The target is a DUF86 domain-containing protein, with the sequence: MQPNSRESGYLWDMLQAAIRLQEFTAGLSYEAYLESILLQSAVERQLEILGEAARRMSDDFRQAHPEIPWSDIIGQRNVIAHQYEEIRQERIWSVVTSDIPTLITQLEPLIPPLPPEIE

The starting design is an 80-residue minibinder: MSEDDFTEEERLVLAFQEAELEEAREKLRQGIPAVESQFGPNGEPYTPEEVEEFSRDDIAMLERFIARLKRRFERARRRQ

This is the structural model for those sequences.
């Protein structure tokens, strides 16, 4: 299924957020991550962006691409956005270091080509 | 509770997020996208209306995120 105009934007937002998550944590230990509330906040921000874009995707598009773990992505955003329980940093770390690299490979082929205009 | 009670790290976190917010607001005033993507299907540029919609949505999300960070830091100070 081809994405429409808004869905292309949401897919792009998901991919960029995932790439930033990978960049922010590259080469760090979990202990270093736990000691930096700046880094934790940056990661949480990107996970919220990722999950909100995923939430905005149509149900039809999500059903056509079941390889992407939509409900897990959206669920993580709901935890962060509502703050009714303490956010569990070990789960965030696991998502970012174990699942995000796979998600990037799944998103890349879904992104329409960029136009050859002003660069 | 005053933001003066926040730790230096907490104030730094807020300053970074507030700077991002001001940058997004300035981009909206200039008519350029605050969102990451500037292009729709088949690589066509978004319309001005789409750019504004995406930009306002991102700004609103960041505003809510900053508010939640402040509440988290306020709760942390009260538990100490």
């Amino acid at each position: 299924m081809q994405p429409n105009s808004r869905e292309s934007g949401y897919l792009w937002d998901m991919l960029q957020a995932a790439i930033r998550l990978q960049e922010f944590t590259a080469g760090l230990s979990y202990e270093a991550y736990l000691e930096s509330i700046l880094l934790q906040s940056a990661v949480e921000r990107q996970l919220e962006i990722l999950g909100e874009a995923a939430r905005r995707m149509s149900d039809d598009f999500r059903q056509a691409h079941p390889e992407i773990p939509w409900s897990d992505i959206i669920g993580q955003r709901n935890v962060i956005a509502h703050q009714y329980e303490e956010i569990r940093q070990e789960r965030i770390w696991s998502v970012v270091t174990s699942d995000i690299p796979t998600l990037i490979t799944q998103l890349e082929p879904l992104i329409p080509p960029l136009p050859p205009e002003i660069e | 509770m005053s933001e003066d009670d926040f730790t230096e790290e907490e104030r730094l976190v807020l300053a970074f997020q507030e700077a991002e917010l001001e940058e997004a607001r300035e981009k909206l005033r200039q008519g350029i996208p605050a969102v990451e993507s500037q292009f729709g299907p088949n690589g066509e540029p978004y319309t001005p209306e789409e750019v504004e919609e995406f930009s306002r949505d991102d700004i609103a999300m960041l505003e809510r995120f900053i508010a939640r960070l402040k509440r988290r830091f306020e709760r942390a100070r009260r538990r100490q």

The site is mostly helical. The binder's first helix lies against target Ile37 and Leu38, and its long loop passes target Ser5 and Trp12. Its second helix lays Met61, Leu62 and Phe65 along the target stretch from Ser41 to Glu52, flanked by salt bridges to target Arg6, Glu44, Arg45, Glu48 and Arg56.

All structures and outcomes here are computed, not measured. Each variant is made from the best design so far, the parent, and compared with it.

Summary for E10N with F65Y: a large predicted setback. In the parent, binder Glu10 rests on target Ile37, and binder Phe65 on target Ser41, Glu44 and Arg45. The variant has no reliable pose, so the contacts cannot show whether the lost charge or the added hydroxyl matters more.

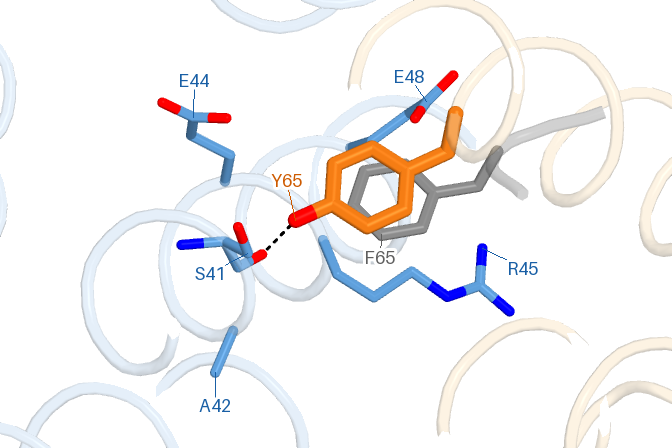
F65Y beside target Ser41, Glu44 and Arg45, with the old side chain gray, the new one orange and target residues blue. Only one of the repeated predictions is pictured each time, with dashes for its possible hydrogen bonds; the text counts only contacts that most of the models share.

The N42D variant is predicted to associate less readily than the parent. Asn42, in the binder's loop, grazes target Pro112 and Pro113, while aspartate holds no lasting contact. A charge without a partner may be the cost.

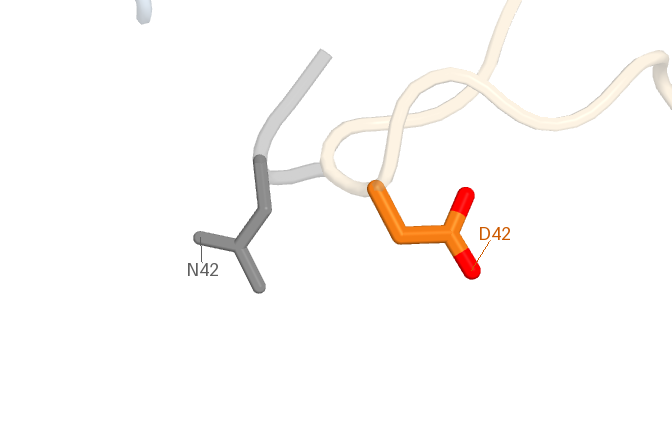
N42D, with no target residue near enough to draw.

The P41N variant shows about the same predicted binding. The binder's loop proline lies against target Asn4, Ser5 and Ser8, and asparagine gives up those contacts, so they appear dispensable in this parent. The change is not kept.

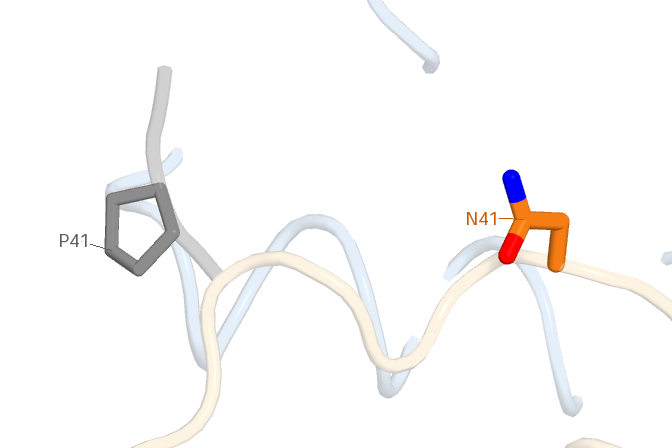
P41N, with the old binder laid onto the new pose and no target residue in range.

Basically, E20M pushes predicted binding sharply downward. Glu20, on the binder's first helix, only brushes target Arg45, and methionine loses even that. New contacts from the second helix to target Ile80 and Tyr84 do not compensate. An acid near the arginine probably helps even without close packing.

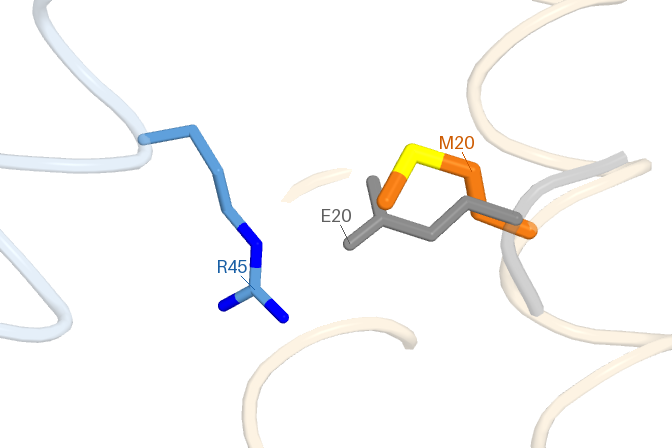
E20M beside target Arg45.

Summary for F16L with S37V: a predicted setback. Leucine keeps the first helix's contact with target Leu38, and valine in the loop keeps target Trp12 while adding Leu114. The contacts do not explain the decline.

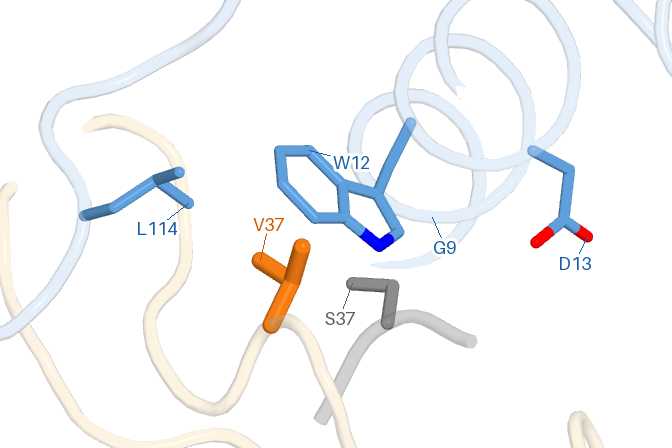
S37V beside target Trp12, Asp13 and Leu114.

The variant with E9N and E10D is expected to associate far less readily than the parent. Both glutamates, early in the binder's first helix, lean on target Ile37, and without them no dependable pose emerges. The shorter side chains may cover the isoleucine poorly, though neither change is tested alone.

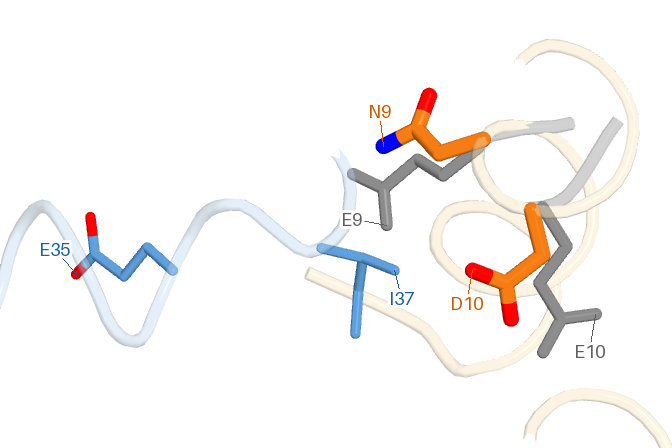
E9N and E10D beside target Glu35 and Ile37.

The variant with G40Y and R71E shows improved predicted binding and becomes the parent. Binder Gly40 hardly reaches target Ser5 and Ser8, whereas tyrosine settles against target Ser5 and Gly9, and its loop neighbour Pro41 gains target Trp12 and Ile111. On the binder's second helix, Arg71 has no stable partner, but Glu71 lies against target Tyr84, which also gains a hydrogen bond from binder Arg75. Filling space beside the loop and relieving an arginine-rich helix of some positive charge may both help, but the credit cannot be divided.

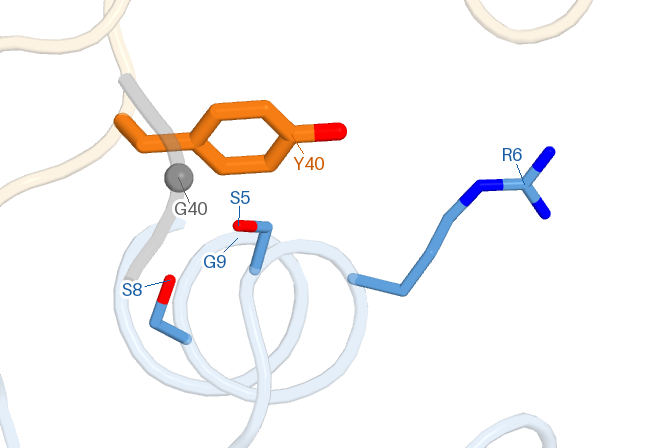
G40Y beside target Ser5, Arg6, Ser8 and Gly9.

E10W with E53Q pushes predicted binding far downward. Tryptophan still touches target Ile37, but glutamine on the second helix loses the salt bridge to target Arg6. The pose shifts, taking binder Phe16 off target Leu38 and bringing binder Asp57 near the like charge of target Glu52. Either change could be responsible.

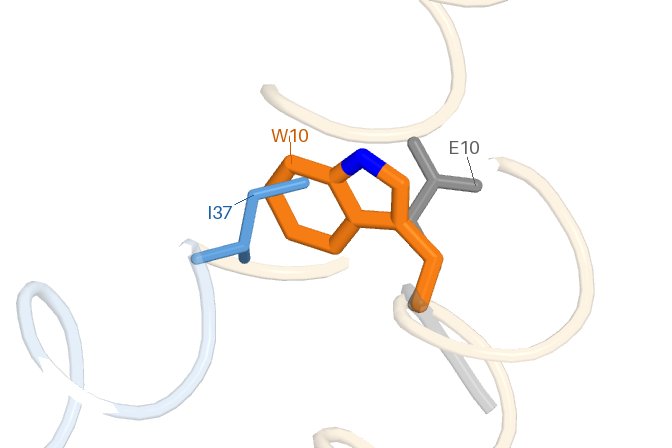
E10W beside target Ile37.

Summary for N42D, now on the new parent: again a predicted setback. The residue trades a faint contact with target Pro112 and Pro113 for one with Ser5. Despite gains elsewhere, binder Tyr40 loses target Ser5 and binder Pro41 loses target Trp12 and Ile111, suggesting that aspartate unsettles the loop.

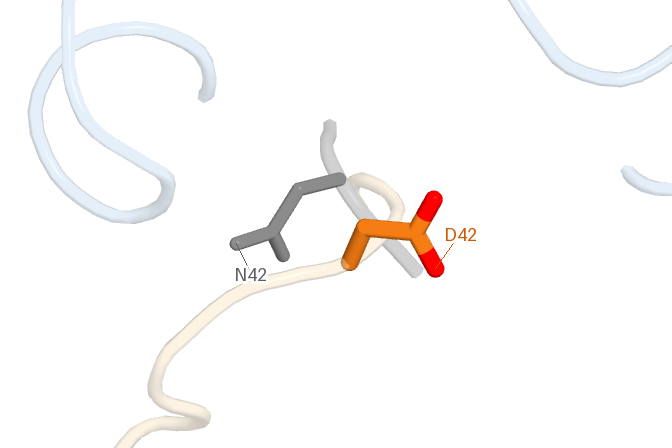
N42D, with the old binder laid onto the new pose and no target residue in range.

The variant with V13L and N42D is predicted to associate far less readily. Val13, on the binder's first helix, spans target Ile37 and Leu38, while leucine reaches only Leu38. The binder shifts, its Glu9 leaves target Ile37, and its Asp42 finds no partner. N42D is already unfavorable alone, so leucine can take only part of the blame.

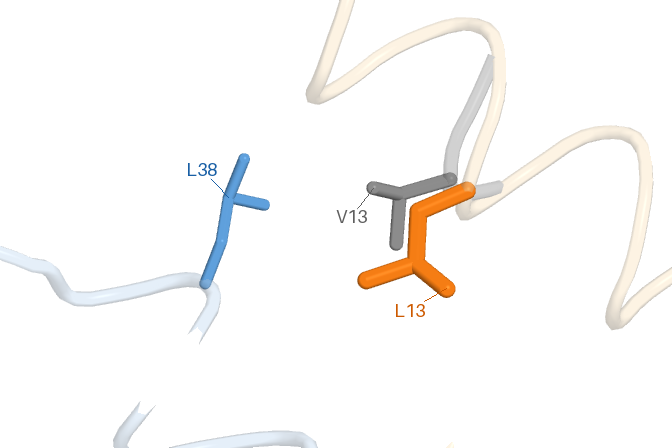
V13L beside target Leu38, with the old binder laid onto the new pose.

The Q17F variant shows improved predicted binding and is carried forward. Gln17, on the binder's first helix, makes no consistent contact, whereas phenylalanine covers target Ser41, Ala42 and Arg45. The small serine and alanine plausibly leave room for a ring to lie along the arginine. Binder Glu20 also gains a salt bridge to that arginine, and binder Arg72 meets target Tyr84, although binder Tyr40 loses target Gly9.

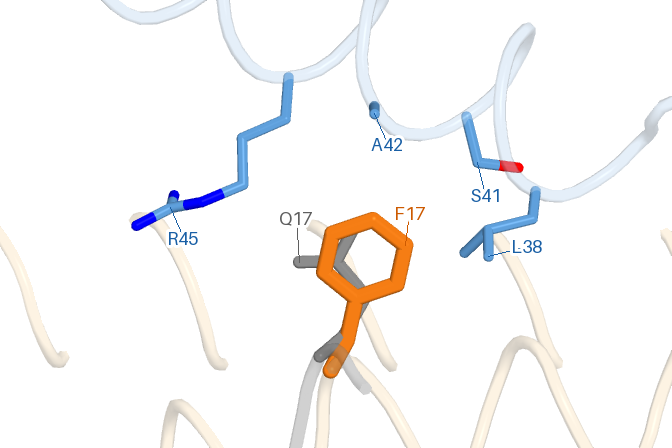
Q17F beside target Leu38, Ser41, Ala42 and Arg45.

Basically, E9D with F65M leaves predicted binding where it is, and the parent stays. Aspartate loses binder Glu9's packing and backbone hydrogen bond at target Ile37. Methionine keeps target Ser41 and Arg45 but not Glu44. The pose shifts, and new contacts from binder Glu36 to target Asp13 and Gln16 may offset the losses.

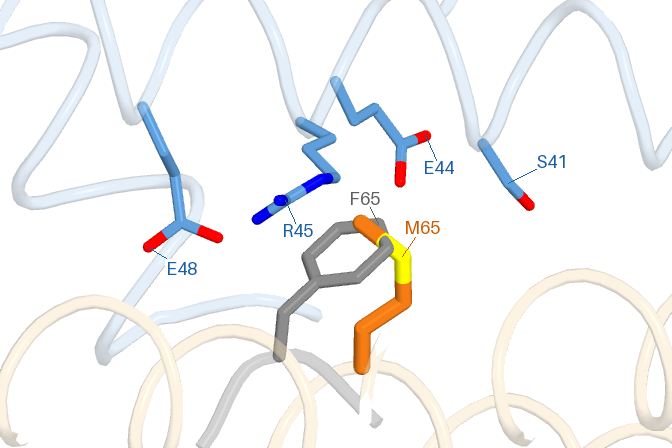
F65M beside target Ser41, Glu44, Arg45 and Glu48.

Summary for V13H with S37V: a large predicted setback, with no trustworthy pose. Binder Ser37 has no firm contact in this parent, while binder Val13 sits on target Ile37 and Leu38. A bulkier, polar histidine probably suits that hydrophobic pair poorly, but its effect is not isolated.

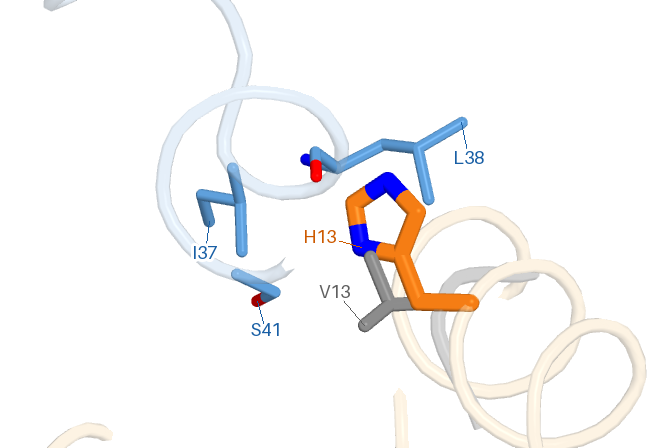
V13H beside target Ile37, Leu38 and Ser41.

The variant with E50D and R68K is predicted to associate about as readily as the parent and is not kept. Both second-helix changes preserve charge, and their respective salt bridges to target Arg6 and Glu48 survive. Lysine keeps the hydrogen bond to the backbone of target Ile80 and trades target Ala81 for Tyr84. Charge seems to matter more here than exact shape.

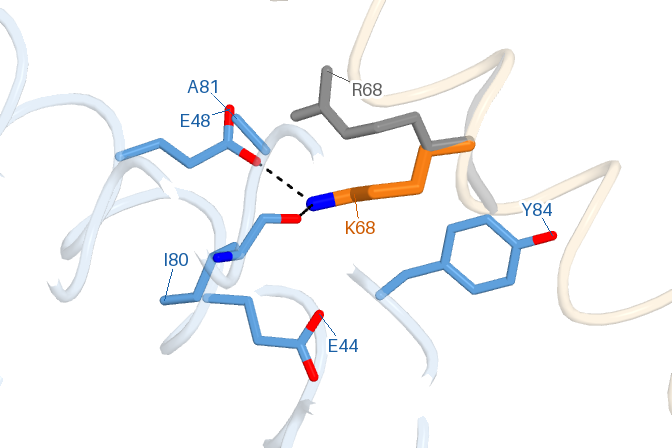
R68K beside target Glu48, Ile80, Ala81 and Tyr84.

The L62F variant shows reduced predicted binding. Either side chain reaches target Arg45 from the second helix, but with phenylalanine, binder Phe17 and Glu20 both lose that arginine. The larger ring likely crowds a spot that is already well filled.

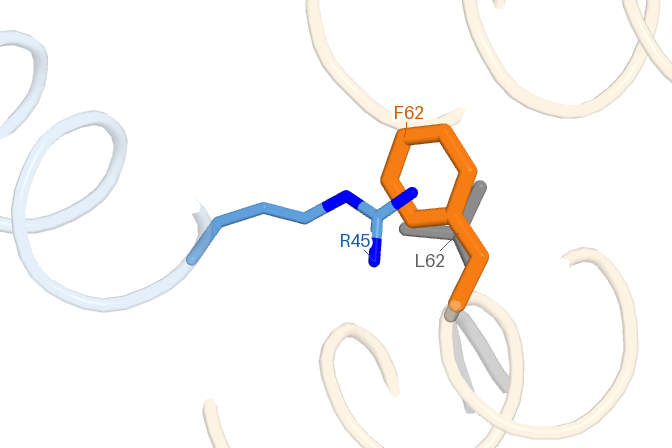
L62F beside target Arg45.

E36W with F73M drives predicted binding steeply downward. In the loop, tryptophan exchanges a salt bridge with target Arg20 for contact with target Trp12. On the second helix, methionine only skims target Ile37, where phenylalanine rests against it. The pose shifts and binder Pro41 loses its contacts, so the harm could begin at either site.

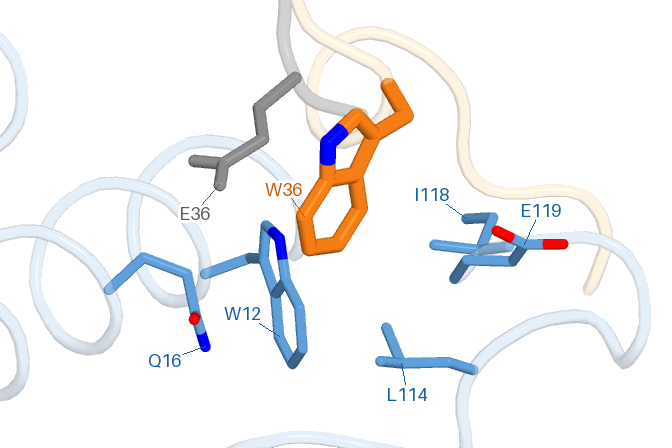
E36W beside target Trp12, Gln16 and Leu114, with the old binder laid onto the new pose.

Summary for E20W with R72Y: a large predicted setback. Tryptophan loses the salt bridge to target Arg45 and finds no replacement. Tyrosine stays against target Tyr84 but loses the bridge to target Glu44. Binder Arg64 also comes near the like-charged target Arg77. Aromatic bulk appears to be a poor substitute for these charge pairs.

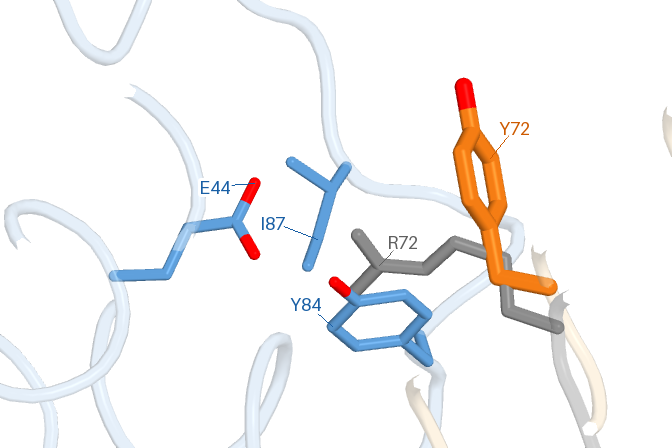
R72Y beside target Glu44, Tyr84 and Ile87.

The variant with Y40E and R68V is expected to associate far less readily. Glutamate loses the tyrosine's contacts with target Ser5 and Arg6. Valine touches target Tyr84 but cannot reproduce the arginine's salt bridge to target Glu48 or its hydrogen bonds to the target backbone at Ile80 and Ala81. The pose shifts, and both losses may contribute.

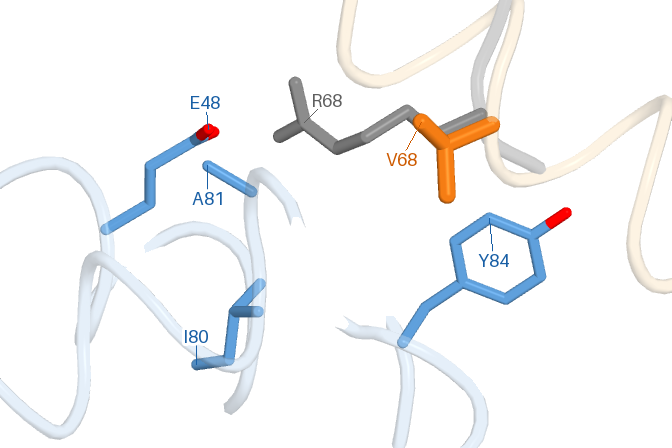
R68V beside target Glu48, Ile80, Ala81 and Tyr84.

The variant with P41D and M61L shows reduced predicted binding. Leucine retains the methionine's contacts with target Glu48, Ile49 and Glu52, while aspartate trades target Ser8, Trp12 and Ile111 for Ser5. This points toward the loop change without isolating it.

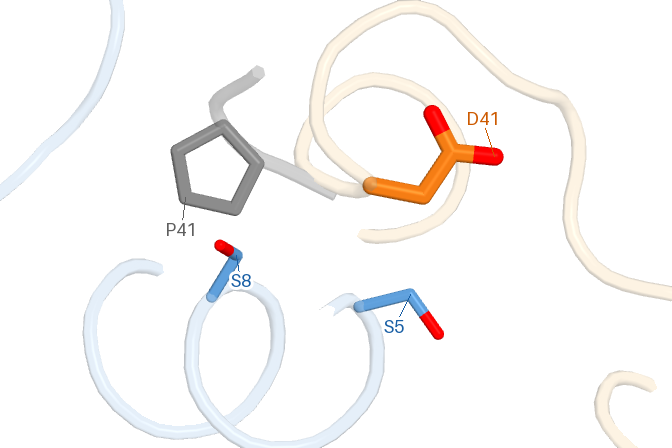
P41D beside target Ser5 and Ser8, with the old binder laid onto the new pose.

The best design carries G40Y, R71E and Q17F, has a confidently modelled interface, and is predicted to bind better than the start: MSEDDFTEEERLVLAFFEAELEEAREKLRQGIPAVESQFYPNGEPYTPEEVEEFSRDDIAMLERFIARLKERFERARRRQ

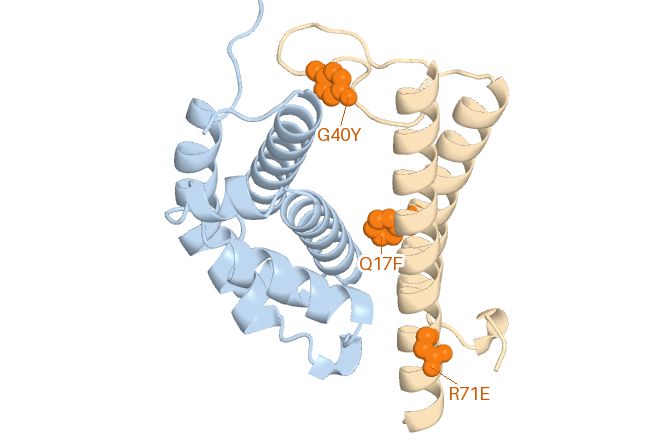
The final complex, with the target pale blue, the binder pale orange and the side chains that differ from the start as orange spheres.

The predictions favor a binder that surrounds target Arg45 with both hydrophobic packing and negative charge. Binder Phe17, Leu62 and Phe65 supply the packing, and binder Glu20 and Asp58 the charge. Single changes support a ring at binder position 17, an acid at 20, and leucine over phenylalanine at 62. Nearby, target Ile37 and Leu38 are covered by binder Glu9, Val13, Phe16 and Phe73.

Around this core, the predictions favor matched charges: acids at binder positions 36, 50, 53 and 57 facing target arginines, and bases at 68 and 72 facing target glutamates. Binder Tyr40 against the target's N-terminal helix and binder Glu71 beside target Tyr84 are favored as a pair.

They disfavor aspartate at binder position 42 and replacing salt-bridging residues with uncharged ones. Every variant that alters binder Glu10 or Val13 also fares far worse, although that evidence, like most of the evidence on salt bridges, comes from paired changes.